The binder covered a mixed surface on its target, a KH-like RNA-binding domain-containing protein from a lagomorph: a helical stretch rich in aromatic side chains, a second helix bearing charged ones, and a neighbouring strand.

Target sequence: AMAMSTLSQQPWWMVPENFDTPMVVYLEEEQEEQIFGHNDAHLRCIEVHSQTLIQLESWFTARGQTRVTIVGPPRARQWLMDMICSVGSPDSCIRTRGRKMLQRVQSRPLTEDDLAVPCRVRPDTSC

Starting minibinder, 85 residues: NEEEKEEKLQKLKSMLKAAEKPLEYLAEEISSSSSSSIKAIESLSEELEELEEKYAEIVENGDDDPDEFEEELQSFFEKIAEEQQ

Co-folded model of the target and the binder:
């Protein structure tokens, strides 16, 4: 059967499974500002470009950390988690890659090619 | 079974929050839309408020059926998708 391109597209939130396995990470205030901007100014842009929902719960821990919860398509959730963890990495090579990922999602919607890359740095190899 | 119920309630909360975003974006994009489009968005916003109240009742009472509520949310998403078309 021939696919109808306009009728076959669904928003990511129409797929119930996209809400089943949220990804969670805790960020310090500096990390939150680094990723989402001053007063979370870039949150909406990142959500739209990655087709996810990102929940920020400030002062979630006693030490003032923000809990970040990500729901959305599995590849998009993982890509965002990789970006967030990379930006906060103590390794400067990984951190540089994370900042490039951040810049990419802020400037343009993620493509299938962006999401198809499984891991830019293997766990058992250095960068 | 209490752990599964908590996981379900978190899923429902995420779905409710997700629904807020497309409605917010639609409202911001409509600057000179027809009166029927504005009324449809207002109706969807009212329905979302009712769903949020129902969610709060499910959290407080624990007797309501969260699976049935999830079906209501899925139907609501379909209404939103129709307005985006």
């Amino acid at each position: 059967a021939m696919a109808m391109s306009t009728l076959s597209q669904q928003p990511w939130w129409m797929v119930p499974e996209n809400f089943d396995t949220p990804m969670v990470v805790y960020l310090e205030e500096e990390q939150e500002e680094q990723i989402f901007g001053h007063n979370d100014a870039h949150l909406r842009c990142i959500e739209v470009h990655s087709q996810t929902l990102i929940q920020l719960e400030s002062w979630f821990t006693a030490r003032g950390q923000t809990r970040v919860t990500i729901v959305g398509p599995p590849r998009a959730r993982q890509w965002l988690m990789d970006m967030i963890c990379s930006v906060g990495s103590p390794d400067s090579c990984i951190r540089t890659r994370g900042r490039k990922m951040l810049q990419r999602v802020q400037s343009r919607p993620l493509t299938e090619d962006d999401l198809a890359v499984p891991c830019r740095v293997r766990p058992d190899t250095s960068c | 079974n209490e752990e599964e119920k908590e996981e379900k309630l978190q899923k429902l909360k995420s779905m409710l929050k997700a629904a807020e975003k497309p409605l917010e974006y639609l409202a911001e994009e409509i600057s000179s839309s027809s009166s029927s489009s504005i009324k449809a968005i207002e109706s969807l916003s009212e329905e979302l408020e009712e769903l949020e109240e129902k969610y709060a009742e499910i959290v407080e009472n624990g007797d309501d059926d969260p699976d049935e509520f999830e079906e209501e949310l899925q139907s609501f998403f379909e209404k939103i998708a129709e307005e985006q078309q």

The binder's helix 1 ran across target W13, F19 and D20, the strand at L53 and Q55, and the helix carrying R44, E47 and V48. Its helix 3 lay against target W13, M14, P16 and F19. All structures and binding outcomes here were computed, and none was measured. Every mutation was made in the binder, on the best design so far, called the parent.

## Design 1: E78A

E78A came out flat in predicted affinity. Binder E78, on helix 3, had rested against target M14, which alanine only grazed. That contact apparently contributed little, and the starting design remained the parent.

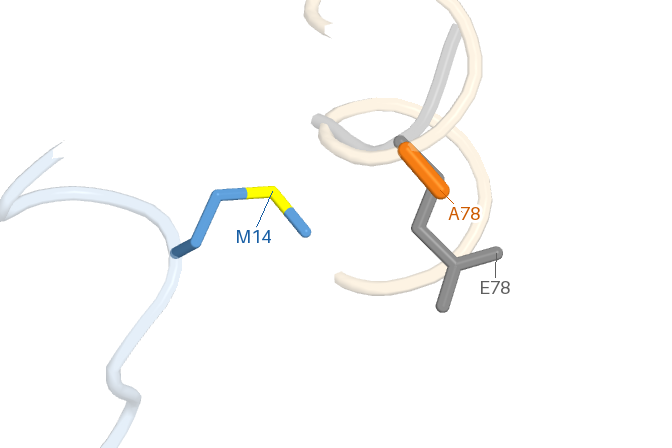
E78A beside target M14, with the old side chain gray, the new one orange and target residues blue, as in all close-ups. In every panel, a dashed line is a polar contact in that particular model; some don't hold up in repeat predictions, and the text doesn't count them.

## Design 2: K11E

With K11E, modelled binding deteriorated relative to the parent. Binder K11, on helix 1, had lain against target F19 and formed a salt bridge with D20. The variant could not be placed reliably, so its contacts were unknown, but swapping an attractive charge for a repulsive one beside D20 was a likely cause. Lysine stayed.

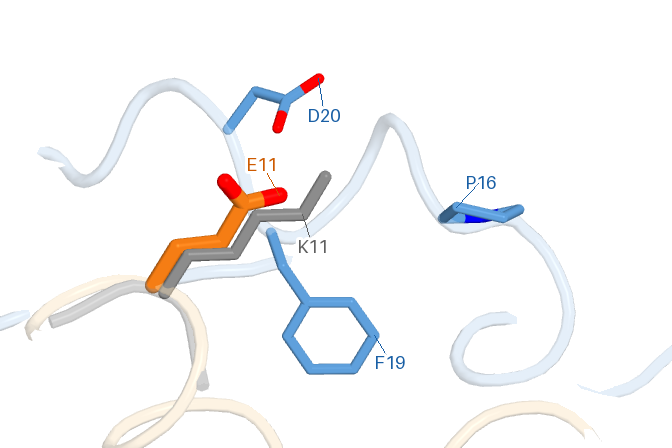
K11E laid onto the earlier design's pose, with target P16, F19 and D20.

## Design 3: Y25V+L73I

Y25V+L73I was expected to increase affinity, and became the parent. On helix 1, Y25 had covered target R44 and V48, whereas valine just brushed R44. Position 73, on helix 3, had no consistent target contact with either side chain.

Elsewhere, binder Q10 gained a hydrogen bond to target Q55 and binder A18 reached target W12, while binder K21 lost target L53. A small shift in the pose may have helped, but neither mutation could be credited alone.

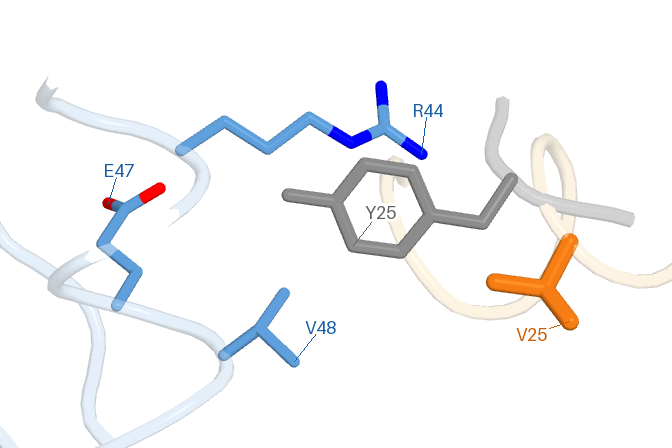
Y25V with target R44, E47 and V48.

## Design 4: P22F+F77Y

Set against the parent, P22F+F77Y was predicted to bind more weakly. Binder P22 on helix 1 and F77 on helix 3 had both leaned on target W13, with F77 also meeting F19. No trustworthy pose emerged for the variant. A bulky ring at 22 might have crowded this patch, or the new hydroxyl at 77 might have been costly to bury. Both were dropped.

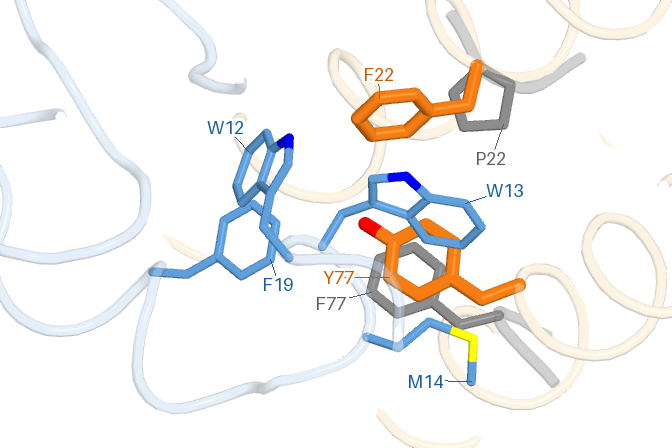
P22F+F77Y with target W12, W13, M14 and F19.

## Design 5: P22L

P22L made for a better binder in the model and was carried forward. Leucine sat against target W13, as proline had. It plausibly offered the indole a more adaptable nonpolar surface, and it restored a backbone NH that proline denies a helix.

Binder K21 also regained target L53 and hydrogen-bonded to the backbone of I54, and binder K11 settled against target D20. Hydrogen bonds from binder Q10 and S14 to target Q55 disappeared, as did the contact of binder A18 with target W12.

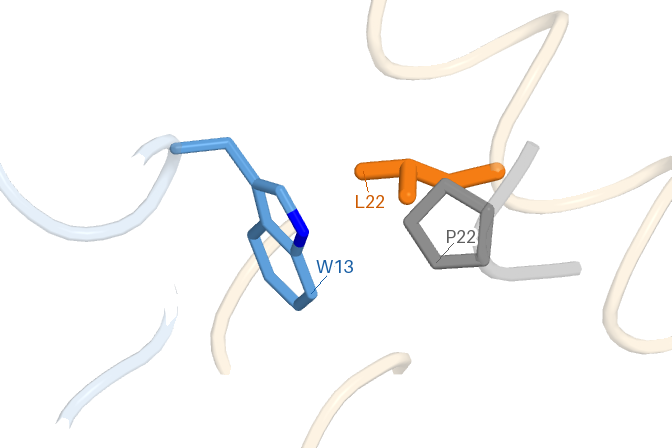
P22L beside target W13.

## Design 6: K21Y

For K21Y, the computed verdict was weaker binding than the parent. On helix 1, K21 had made a salt bridge with target E47, lain along L53 and hydrogen-bonded to the I54 backbone. Tyrosine traded all of this for contact with target R44. The site seemed to suit lysine's pairing of a nonpolar stem with a charged tip, and K21 was retained.

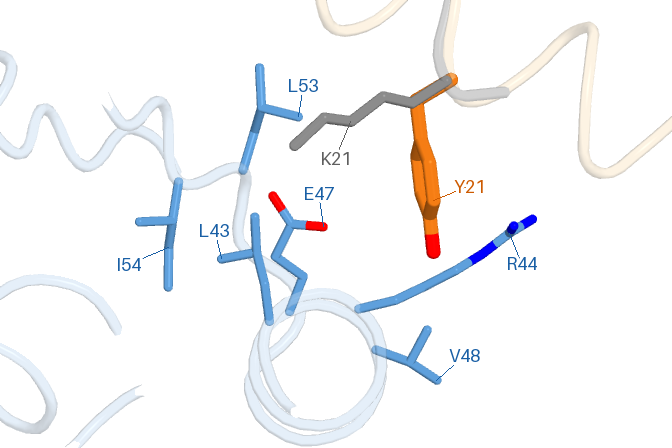
K21Y with target L43, R44, E47, V48, L53 and I54.

## Design 7: F77N

F77N sent predicted affinity sharply down and was discarded. Binder F77 had spanned target W13 and F19, and with asparagine the model found no dependable pose. A small polar amide was presumably a poor substitute for a phenyl ring against two aromatic side chains.

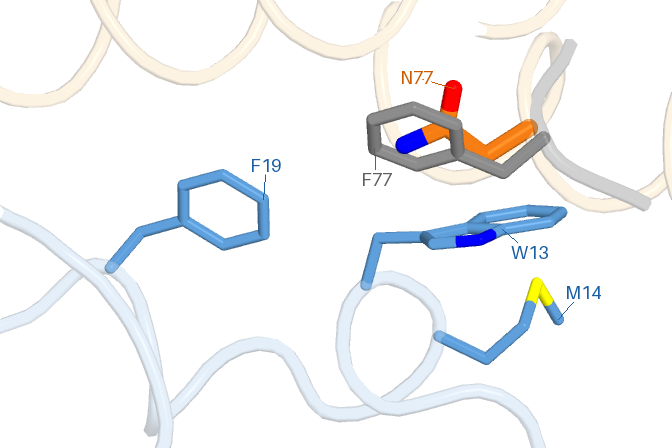
F77N with target W13, M14 and F19.

## Design 8: Q74V

With Q74V, modelled binding persisted about unchanged. Binder Q74, on helix 3, had rested on target P16, and the shorter valine scarcely reached it. Close contact there appeared dispensable, and the parent kept its glutamine.

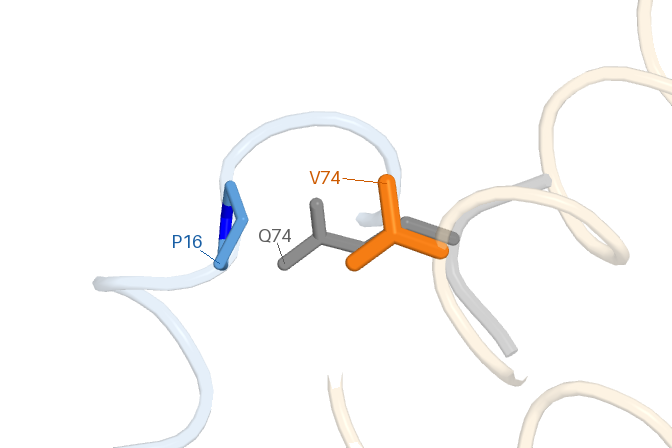
Q74V beside target P16.

## Design 9: E78Q

Given E78Q, affinity was expected to stay roughly put. In this parent, binder E78 only skimmed target M14, while glutamine made fuller contact. Neither that nor removing the charge seemed to matter, in line with the earlier alanine result, so the parent stood.

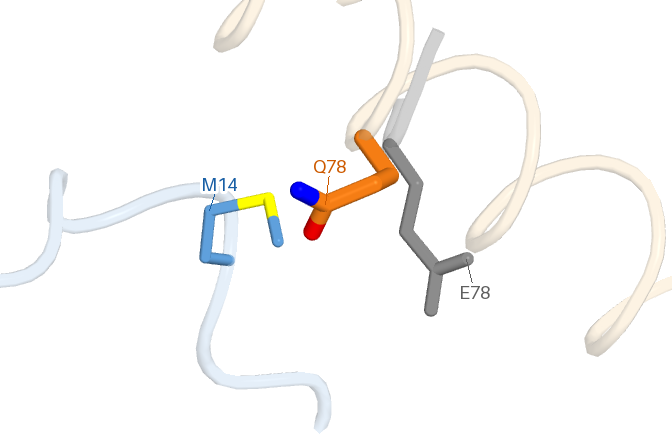
E78Q beside target M14.

## Design 10: M15A

Next to the parent, the M15A variant was predicted to bind far more weakly. Binder M15, on helix 1, had pressed against target F19, which alanine could hardly reach. Methionine's long, flexible side chain fits well against aromatic rings, and shortening it probably left a gap at the heart of the interface. M15 stayed.

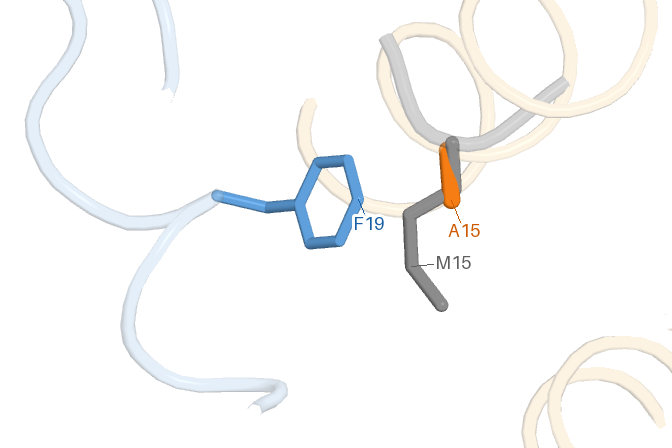
M15A beside target F19.

## Design 11: K11A

K11A made for a worse binder by computation and was not kept. Alanine still met target F19 but lost lysine's contact and salt bridge with D20, and binder A81 came away from target W13. Since a neutral residue also fared badly here, the lysine itself appeared useful, and repulsion need not have been the whole story for K11E.

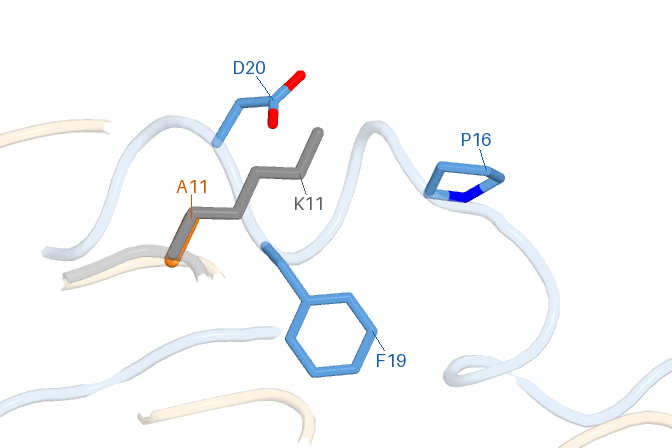
K11A with target P16, F19 and D20.

## Design 12: A18G+K21I

The call on A18G+K21I was greatly weakened predicted binding, and both were dropped. On helix 1, A18 had touched target F19, whereas glycine merely grazed L53. Isoleucine at 21 kept target L53 but gave up the E47 salt bridge and the hydrogen bond to I54. Those losses echoed K21Y, and glycine may also have loosened the helix, but the two effects could not be separated.

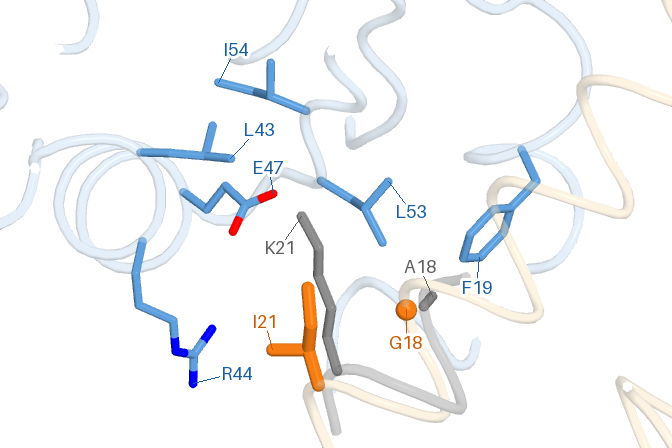
A18G+K21I with target F19, L43, R44, E47, L53 and I54.

## Design 13: A18Q

A18Q moved predicted affinity up and became the parent. Where alanine had met only target F19, glutamine lay against W12, W13 and F19 together, and binder S14 recovered its hydrogen bond to target Q55. Glutamine is polar, but its methylenes and flat amide can rest on aromatic rings, and it probably filled space that alanine had left empty.

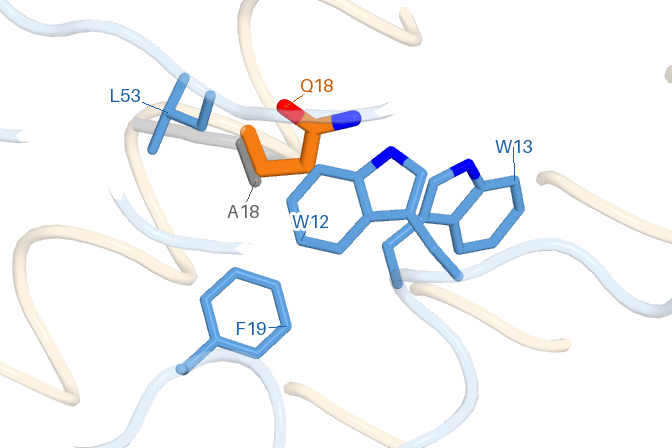
A18Q with target W12, W13, F19 and L53.

## Design 14: E70R

Under E70R, computed binding deteriorated relative to the parent. Binder E70, on helix 3, had only brushed target P16, and arginine made no lasting contact. So small a change in contacts did not explain the result. Glutamate was retained.

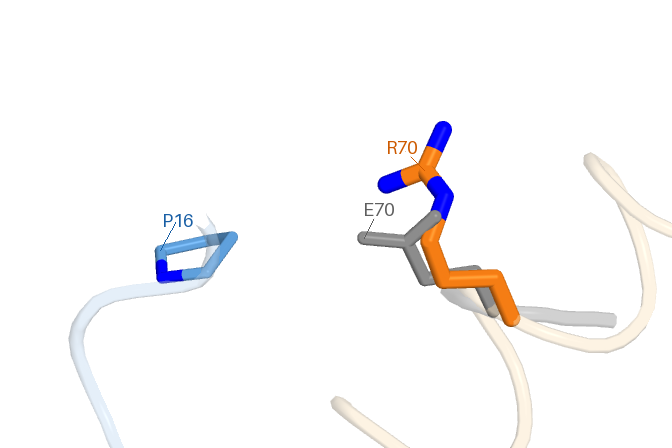
E70R near target P16.

## Design 15: Q10E+K17R

With Q10E+K17R, affinity was expected to hold about level. On helix 1, Q10 had been in glancing contact with target Q55, R67 and T69, and glutamate formed a salt bridge with R67. Arginine at 17 lay on target L53 and Q55, just as lysine had, while binder S14 lost its hydrogen bond to Q55. Gains and losses may have cancelled, or all been minor. Neither mutation was adopted.

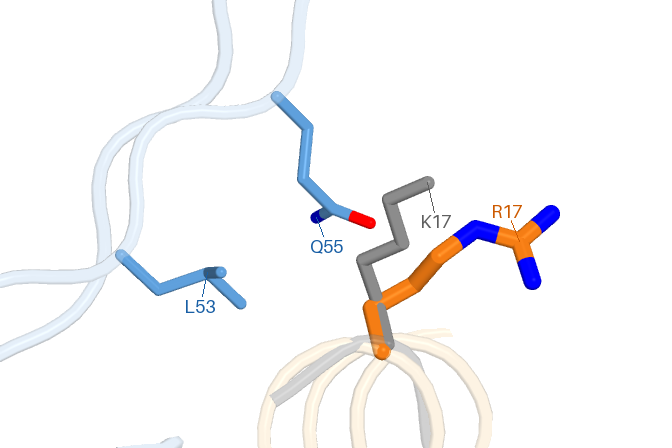
K17R with target L53 and Q55.

## Design 16: V25W

Compared with the parent, V25W was predicted to bind more tightly, and it was carried forward. Valine had hardly reached target R44, while tryptophan covered R44 and V48. Binder S14 lost its hydrogen bond to target Q55.

A broad indole suits both an arginine side chain and a nonpolar valine, which may explain the gain. The original tyrosine had reached the same two residues, however, and was replaced in a design that improved, so touching them was probably not enough by itself.

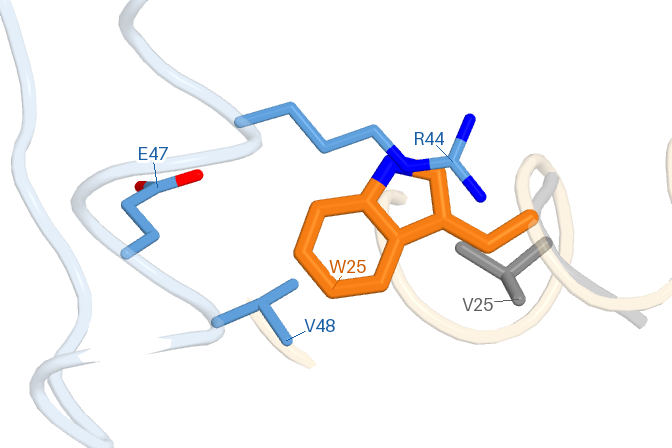
V25W with target R44, E47 and V48.

## Design 17: E78A

On this parent, E78A made for an essentially unchanged binder in the model. Glutamate and alanine alike only skimmed target M14, again suggesting that position 78 contributed little. The mutation was not kept.

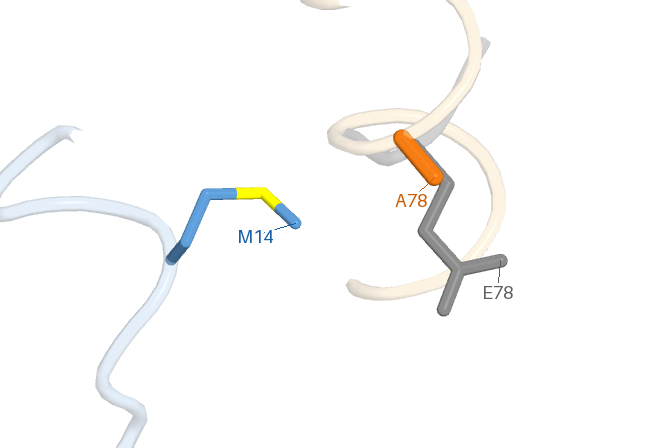
E78A beside target M14.

## What the predictions favored

The best design overall was design 16, carrying A18Q+P22L+Y25W+L73I relative to the start. It was predicted to bind far better than the starting design, with a confidently modelled interface.

Final sequence: NEEEKEEKLQKLKSMLKQAEKLLEWLAEEISSSSSSSIKAIESLSEELEELEEKYAEIVENGDDDPDEFEEEIQSFFEKIAEEQQ

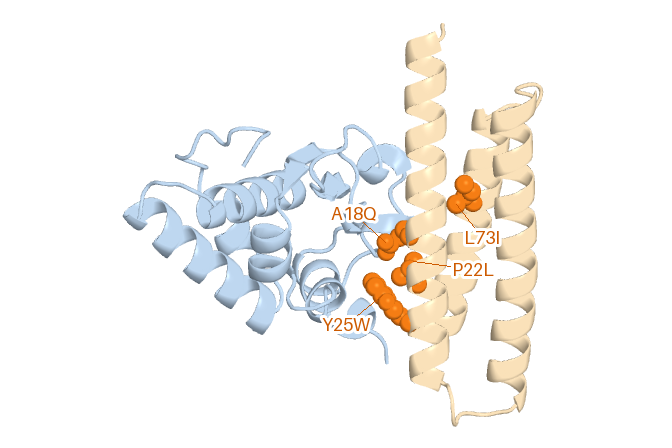
The whole final complex, with the target pale blue, the binder pale orange and side chains that differ from the start as orange spheres.

Above all, the predictions favored covering the target's aromatic patch of W12, W13 and F19. That took a long nonpolar side chain at binder position 15 (methionine), a phenyl ring at 77, leucine at 22, and glutamine at 18 reaching all three rings. Beside this patch, tryptophan at 25 was favored over valine for covering target R44 and V48.

They also favored two binder lysines: K11 paired with target D20, and K21 paired with target E47 while bonding to the I54 backbone. Binder E28 bridged to target R44 and K17 lay on the strand, but neither was tested alone. Positions 74 and 78 tolerated the replacements tried, and a salt bridge to target R67 brought no net gain in the one design that had it.

The changes to avoid, by these predictions, were shrinking M15, putting a small polar residue in place of F77, replacing K11 or K21, and introducing arginine at 70. P22F+F77Y and A18G+K21I were also disfavored, though each was judged only as a pair.